The target is a CbiX/SirB N-terminal domain-containing protein from Desulfomicrobiaceae. The site addressed here spans several helices and nearby loops and mixes hydrophobic with charged side chains.

Target sequence: MHGWIVLAHGSREPRARESFERLVARLGTMVPDRTVVPAYFSLGEPDLPTQVGSLAAAGVRHIRILPLFLLDGVHLRRDIPALVAELAQRWPAVEVRLEPGLHDDPGLLALLAQRLRG

The binder is a 126-residue nanobody (VHH), numbered sequentially rather than by an antibody scheme.

Starting sequence: QVQLQESGGGLVQAGGSLRLSCAASGSPFRPYLMGWYRQAPGKEREFVAGIRYYVITDYADSVKGRFTISRDNAKNTVYLQMNSLKPEDTAVYYCAVAEEPSESDDYFDPDDMDYWGQGTQVTVSS

Modelled complex:
Amino acid sequence: MHGWIVLAHGSREPRARESFERLVARLGTMVPDRTVVPAYFSLGEPDLPTQVGSLAAAGVRHIRILPLFLLDGVHLRRDIPALVAELAQRWPAVEVRLEPGLHDDPGLLALLAQRLRG
Amino acid sequence: QVQLQESGGGLVQAGGSLRLSCAASGSPFRPYLMGWYRQAPGKEREFVAGIRYYVITDYADSVKGRFTISRDNAKNTVYLQMNSLKPEDTAVYYCAVAEEPSESDDYFDPDDMDYWGQGTQVTVSS
């Protein structure tokens, strides 16, 4: 059974976190044959290690992490991969995979271009 | 505002062990980075051990294999188990945290820490 974590950078602002959590809940209703849960890299709960641990304890053995990042910054290139590698070592019976960020996703570019055209 | 409270220091003979603890309060989130630093008289504060991104542990070369850092999530507390203590480990030990991940390559630069504890004295006699 597949578990998906949608990973946000985090925010000190509660409404931003609530908006993210509603987005993830909505995504879950759109793909009901898989578990979809939120996590934060920083400034929010649950953090990524906590959510990976929760899914693993619930019996999920294939975890995919989708970074909800629009820019290919140093955290996406360096820090999140290091964290995911550490978590894979801590849960060796679980396949933990980091998905690409959204910064070059053709679907995102198409959406943005549509908005720019009016 | 984050407040840090260290405990567990004291006097111990060389070869002995101590366990330091640092309880963090006042933050709505677990700090992504917590670390232990030490300062001997007349010397600059130096990194000892840390946890970054909640789970990744790092150690100064001088303490590798002797010191172990760990965390108790239920108590929001980080620990430093110090074994095989040497007289050169004598220092005031400080807990420090950073709330946001830094883009810097020096993850544990003391100048980048946001909050510091008051320190606890560790004295190792020969």
């Amino acid at each position: 059974m597949h578990g998906w974590i949608v990973l946000a950078h985090g925010s000190r602002e509660p409404r931003a976190r609530e908006s993210f959590e509603r987005l993830v809940a909505r995504l879950g209703t759109m793909v009901p044959d898989r578990t979809v849960v939120p996590a934060y890299f920083s400034l929010g709960e649950p953090d990524l290690p906590t959510q990976v641990g929760s899914l693993a304890a619930a019996g999920v053995r294939h975890i995919r992490i989708l970074p909800l990042f629009l820019l290919d910054g140093v955290h996406l290139r360096r820090d999140i991969p290091a964290l995911v590698a550490e978590l894979a070592q801590r849960w060796p019976a679980v396949e933990v995979r980091l998905e690409p960020g959204l910064h070059d996703d053709p679907g995102l570019l198409a959406l943005l271009a549509q908005r720019l055209r009016g | 505002q984050v407040q840090l409270q260290e405990s567990g220091g004291g006097l111990v003979q060389a070869g002995g062990s101590l366990r330091l603890s640092c309880a963090a309060s006042g933050s709505p989130f677990r700090p992504y980075l917590m670390g232990w630093y030490r300062q001997a008289p007349g010397k600059e504060r130096e990194f000892v051990a840390g946890i970054r991104y909640y789970v990744i542990t790092d150690y100064a070369d001088s303490v590798k294999g002797r010191f172990t850092i760990s965390r108790d999530n239920a108590k929001n507390t980080v620990y430093l188990q110090m074994n095989s203590l040497k007289p050169e480990d004598t220092a005031v030990y400080y807990c420090a945290v950073a709330e946001e991940p830094s883009e810097s390559d020096d993850y544990f630069d003391p100048d980048d820490m946001d909050y510091w504890g008051q320190g606890t004295q560790v004295t190792v006699s020969s």

At the outset, CDR1 lies against target R17, L43, G44 and D47, CDR2 covers F41, P49 and the helical face from D79 to R90, and CDR3 reaches from R12 to R78. All structures are models, and the effects on binding are computed estimates that have not been tested by experiment. Each round mutates the best design so far, called the parent sequence, and is compared with it.

Round 1 makes F29Y in CDR1, where the phenylalanine rests against target R17, L43 and G44. Predicted binding is essentially unchanged, and the parent sequence stays. The tyrosine keeps L43 and G44 and trades R17 for E45, apparently an even exchange.

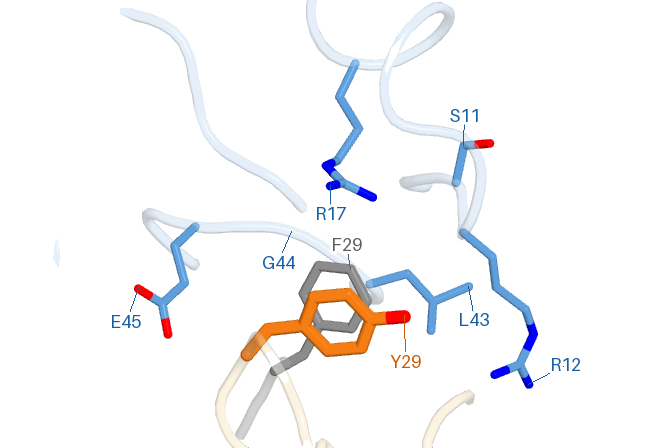
F29Y near target R17, L43, G44 and E45, with the old side chain gray, the new one orange and target residues blue. These views use one predicted model apiece and draw its polar contacts as dashes; the text follows the consensus of the predictions, so the two can differ.

Round 2 introduces V55I in CDR2. The valine touches target P49 and R90, with a backbone hydrogen bond to R90. The variant ranks higher and becomes the parent sequence. Isoleucine keeps these contacts and adds L83, E86 and L87, so its extra carbon probably fills space against the helix.

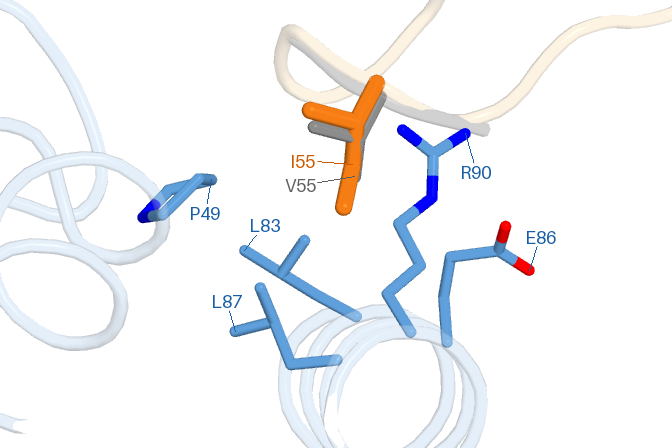
V55I among target P49, L83, E86, L87 and R90.

Round 3 tests Y54F+E100T. Y54 in CDR2 contacts target F41, D47 and P49 and hydrogen-bonds to the F41 backbone, while E100 in CDR3 touches L43 and forms a salt bridge with R12. Predicted binding is greatly reduced, and the pair is discarded. F54 loses F41, T100 has only a hydrogen bond to R12, and binder E103 loses its backbone bond to target R78. This round cannot separate the two mutations.

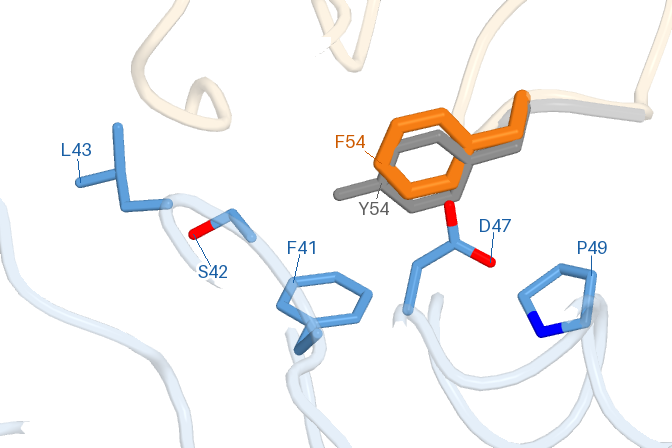
Y54F beside target F41, D47 and P49.

In round 4, P101S replaces a CDR3 proline lying against target F41 and S42. The design ranks far lower. Serine still touches F41 and hydrogen-bonds to H9 and H75, but binder E103 loses its bond to target R78. The new polar contacts seem a poor substitute for nonpolar bulk.

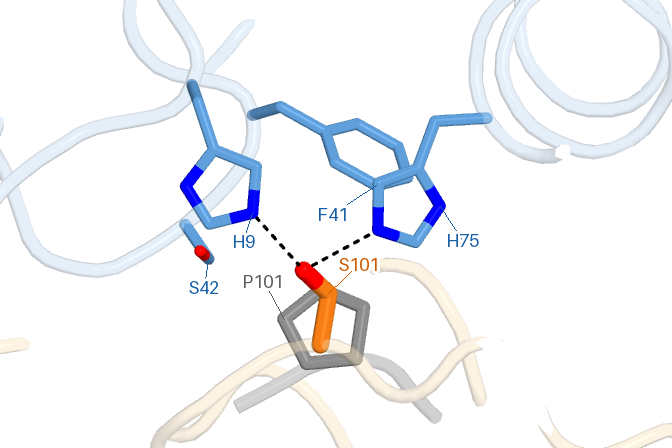
P101S with target H9, F41, S42 and H75.

Round 5 applies D105I to the CDR3 aspartate that forms a salt bridge with target R78. The modelled interface deteriorates sharply. The new residue cannot be placed reliably, though a hydrophobic group is plausibly a poor neighbour for the arginine.

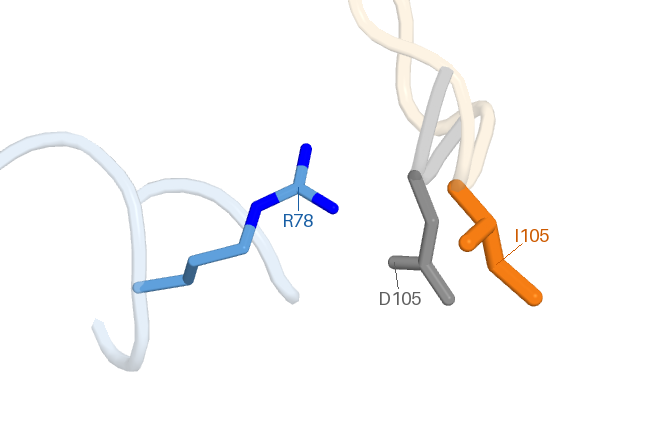
D105I next to target R78.

Round 6 makes P101K at the proline contacting target F41 and S42. This variant is expected to be a much weaker binder. Lysine finds no consistent partner, and the bond from binder E103 to target R78 again disappears. Like serine, it may be too polar to sit beside F41.

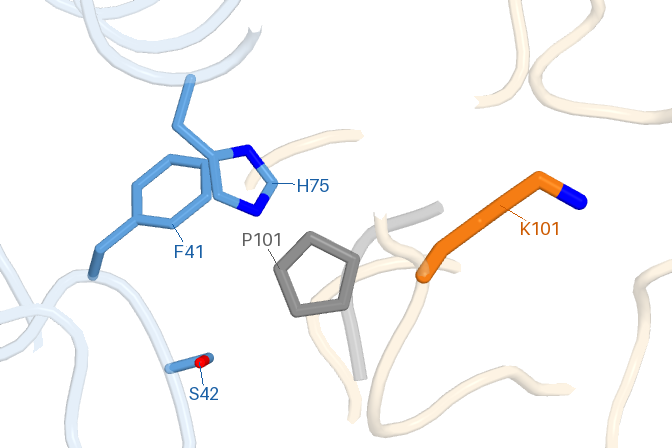
P101K with target F41, S42 and H75.

Round 7 introduces S102Y in CDR3, where the serine backbone hydrogen-bonds to target R78. It ranks far worse. The large ring may disturb the loop, but the modelled geometry is too uncertain to establish a cause.

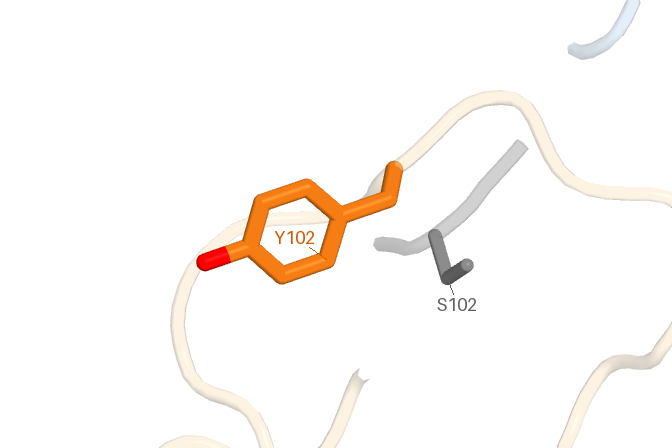
S102Y, with no target residue near enough to be drawn.

Round 8 combines Y53M+Y54F in CDR2. Y53 touches target F41, D79 and L83 and hydrogen-bonds to D79; Y54 contacts F41, D47 and P49 and bonds to the F41 backbone. The modelled interface improves, and both mutations are carried forward. M53 keeps all three neighbours and F54 keeps D47 and P49, although both hydrogen bonds are gone. Flexible methionine may fit the hydrophobic patch better, but the gain here belongs to the pair.

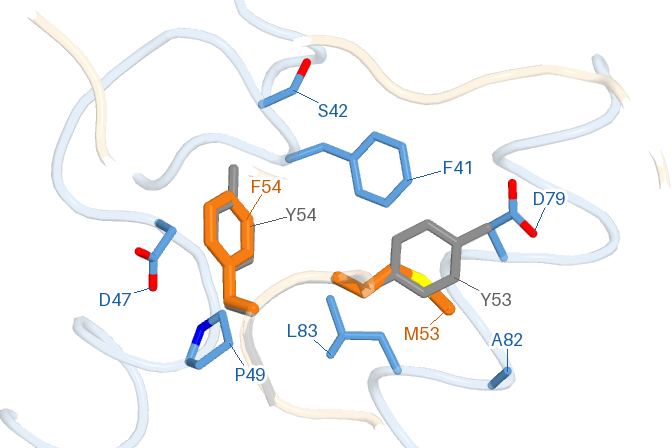
Y53M+Y54F facing target F41, D47, P49, D79 and L83.

Round 9 tests F29H+F54Q, changing the rings that meet target R17, L43 and G44 (F29) and D47 and P49 (F54). The result ranks much lower than the parent sequence. H29 retains only L43, and Q54 merely grazes D47. Lost hydrophobic packing at either or both positions is the likely cause.

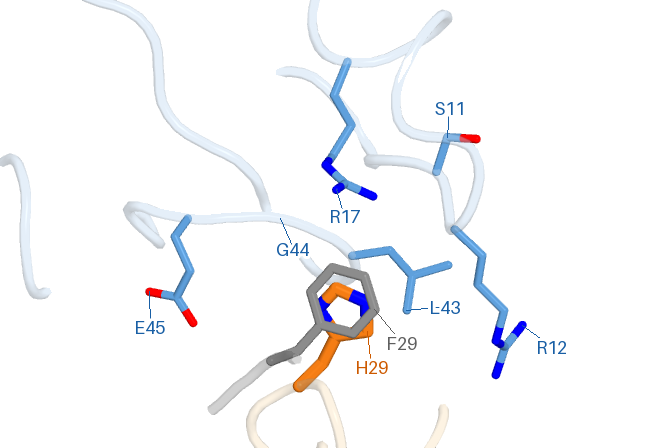
F29H near target R17, L43 and G44.

Round 10 makes P28Y+E99P. P28 in CDR1 only brushes target E45, whereas E99 in CDR3 forms a salt bridge with R12. Predicted binding is strongly reduced. Y28 remains peripheral, and P99 makes only marginal contact with R12 and L43. The missing salt bridge may be responsible, as may altered loop shapes from removing one proline and adding another.

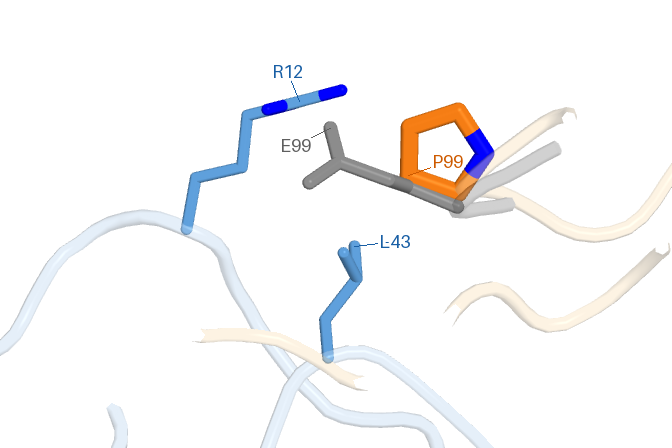
E99P beside target R12 and L43.

Round 11 introduces Y32V+E100D. Y32 in CDR1 touches target F41, and E100 pairs with R12 while lying against L43. The design ranks better and becomes the parent sequence. V32 contacts S42, while D100 gives up R12, hydrogen-bonds to H9 and S42, and touches H9 and L43. Binder I56 and Y107 also gain contacts with target A82 and D79, respectively. The smaller side chains may seat the loops more closely, though neither is tested alone.

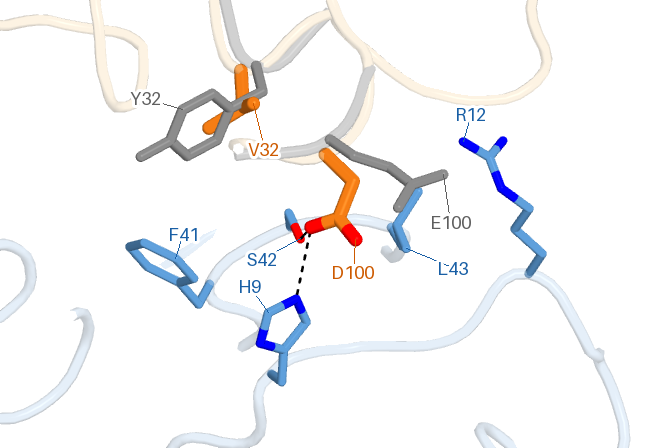
Y32V+E100D with target H9, R12, F41, S42 and L43.

In round 12, P101L replaces the proline, which now touches target F41 and H75. Predicted binding is improved, and the mutation is kept. Leucine holds both contacts, reaches D79 and forms a backbone hydrogen bond to H75. Serine and lysine also supply the amide hydrogen that proline lacks, so nonpolar bulk probably matters, although they were tested in an earlier parent sequence.

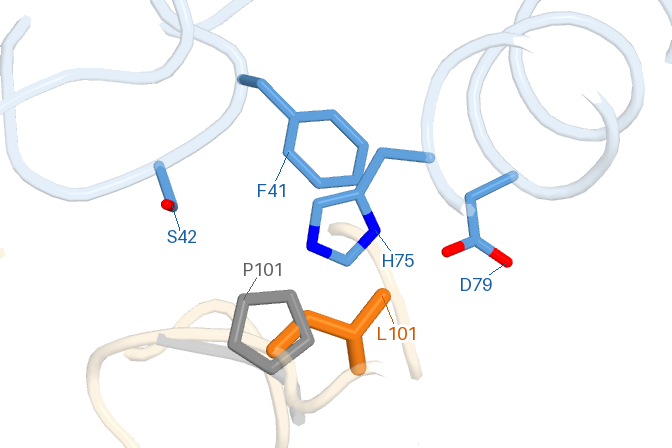
P101L with target F41, H75 and D79.

Round 13 makes M53Y, restoring tyrosine where methionine meets target F41, D79 and L83. The modelled interface deteriorates markedly. Tyrosine regains its hydrogen bond to D79, but binder L101 loses its bond to target H75, and binder Y107 its packing against D79. The ring appears to interfere with CDR3, which supports a specific role for methionine in this background.

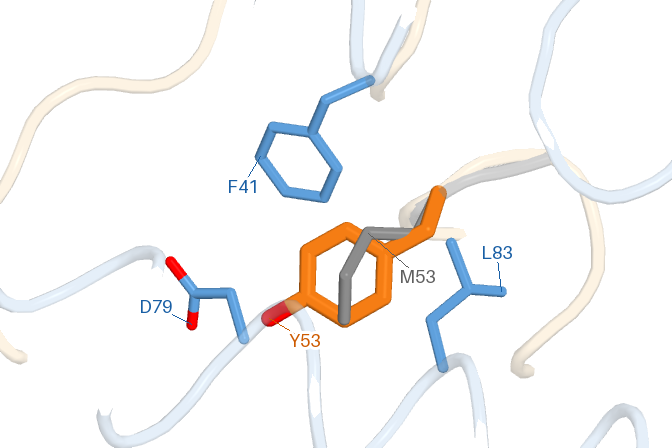
M53Y against target F41, D79 and L83.

Round 14 applies D100F to the aspartate that bonds to target H9 and S42 and touches L43. A weaker binder is expected. Phenylalanine lies against R12 and L43, which apparently does not repay the loss of the hydrogen bonds.

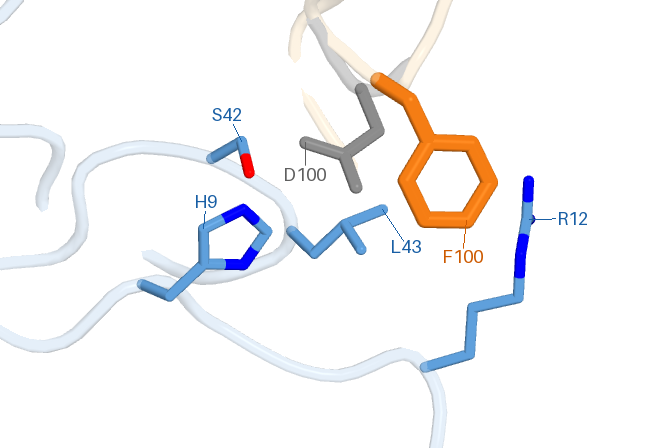
D100F among target H9, R12, S42 and L43.

Round 15 tests D105E, lengthening the acid paired with target R78. The variant ranks about level with the parent sequence and is not adopted. Glutamate scarcely contacts R78, which, taken with the isoleucine result, suggests that charge or polarity matters more here than an exact salt bridge.

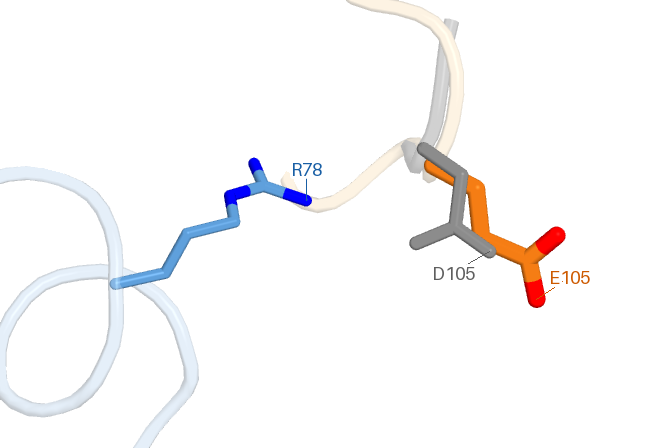
D105E next to target R78.

Round 16 combines F54K+E103Q. F54 rests on target D47 and P49, and E103 in CDR3 on V74. The design ranks far worse, so the parent sequence stands. Neither new residue has a dependable modelled position, and contacts therefore cannot explain the result.

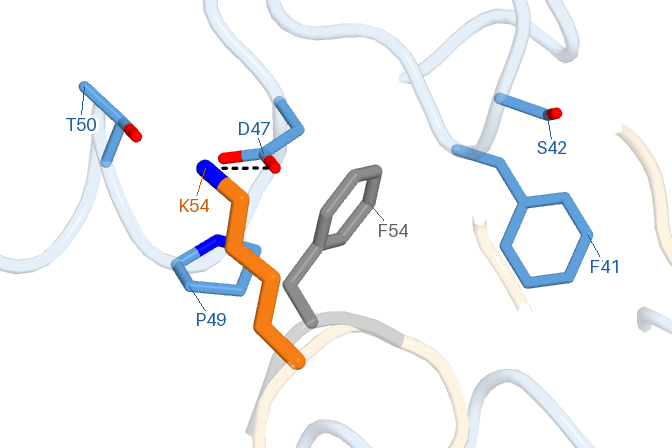
F54K near target D47, P49 and T50.

The best design is that of round 12, carrying Y32V+Y53M+Y54F+V55I+E100D+P101L. It ranks far higher than the starting nanobody, and its interface is predicted with confidence.

Final sequence: QVQLQESGGGLVQAGGSLRLSCAASGSPFRPVLMGWYRQAPGKEREFVAGIRMFIITDYADSVKGRFTISRDNAKNTVYLQMNSLKPEDTAVYYCAVAEDLSESDDYFDPDDMDYWGQGTQVTVSS

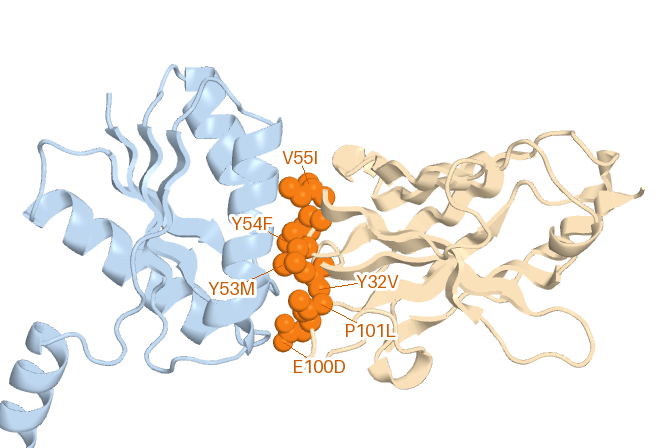
The final complex, with the target pale blue, the binder pale orange and side chains that differ from the start as orange spheres.

Overall, the predictions favor a hydrophobic centre on the binder: flexible M53 and aliphatic L101 around target F41, F54 against P49, and I55 along the helix bearing L83 and L87. At position 29, either phenylalanine or tyrosine suits target L43 and G44. Around this centre, the favored design places acids, with E99 at target R12, a short D100 at H9 and S42 (accompanied by a small V32), and aspartate or glutamate at 105 near R78. Binder R30 and Y107 also make polar contacts, including those to target D47 and R78 respectively, but are never varied.

The predictions disfavor serine or lysine at binder position 101, phenylalanine at 100, tyrosine at 102, isoleucine at 105 and a return to tyrosine at 53. Histidine at 29, glutamine or lysine at 54, proline at 99 and threonine at 100 also look best avoided, though the evidence comes only from paired mutations. An added hydrogen bond is not enough to improve predicted binding when it comes at the expense of neighbouring contacts.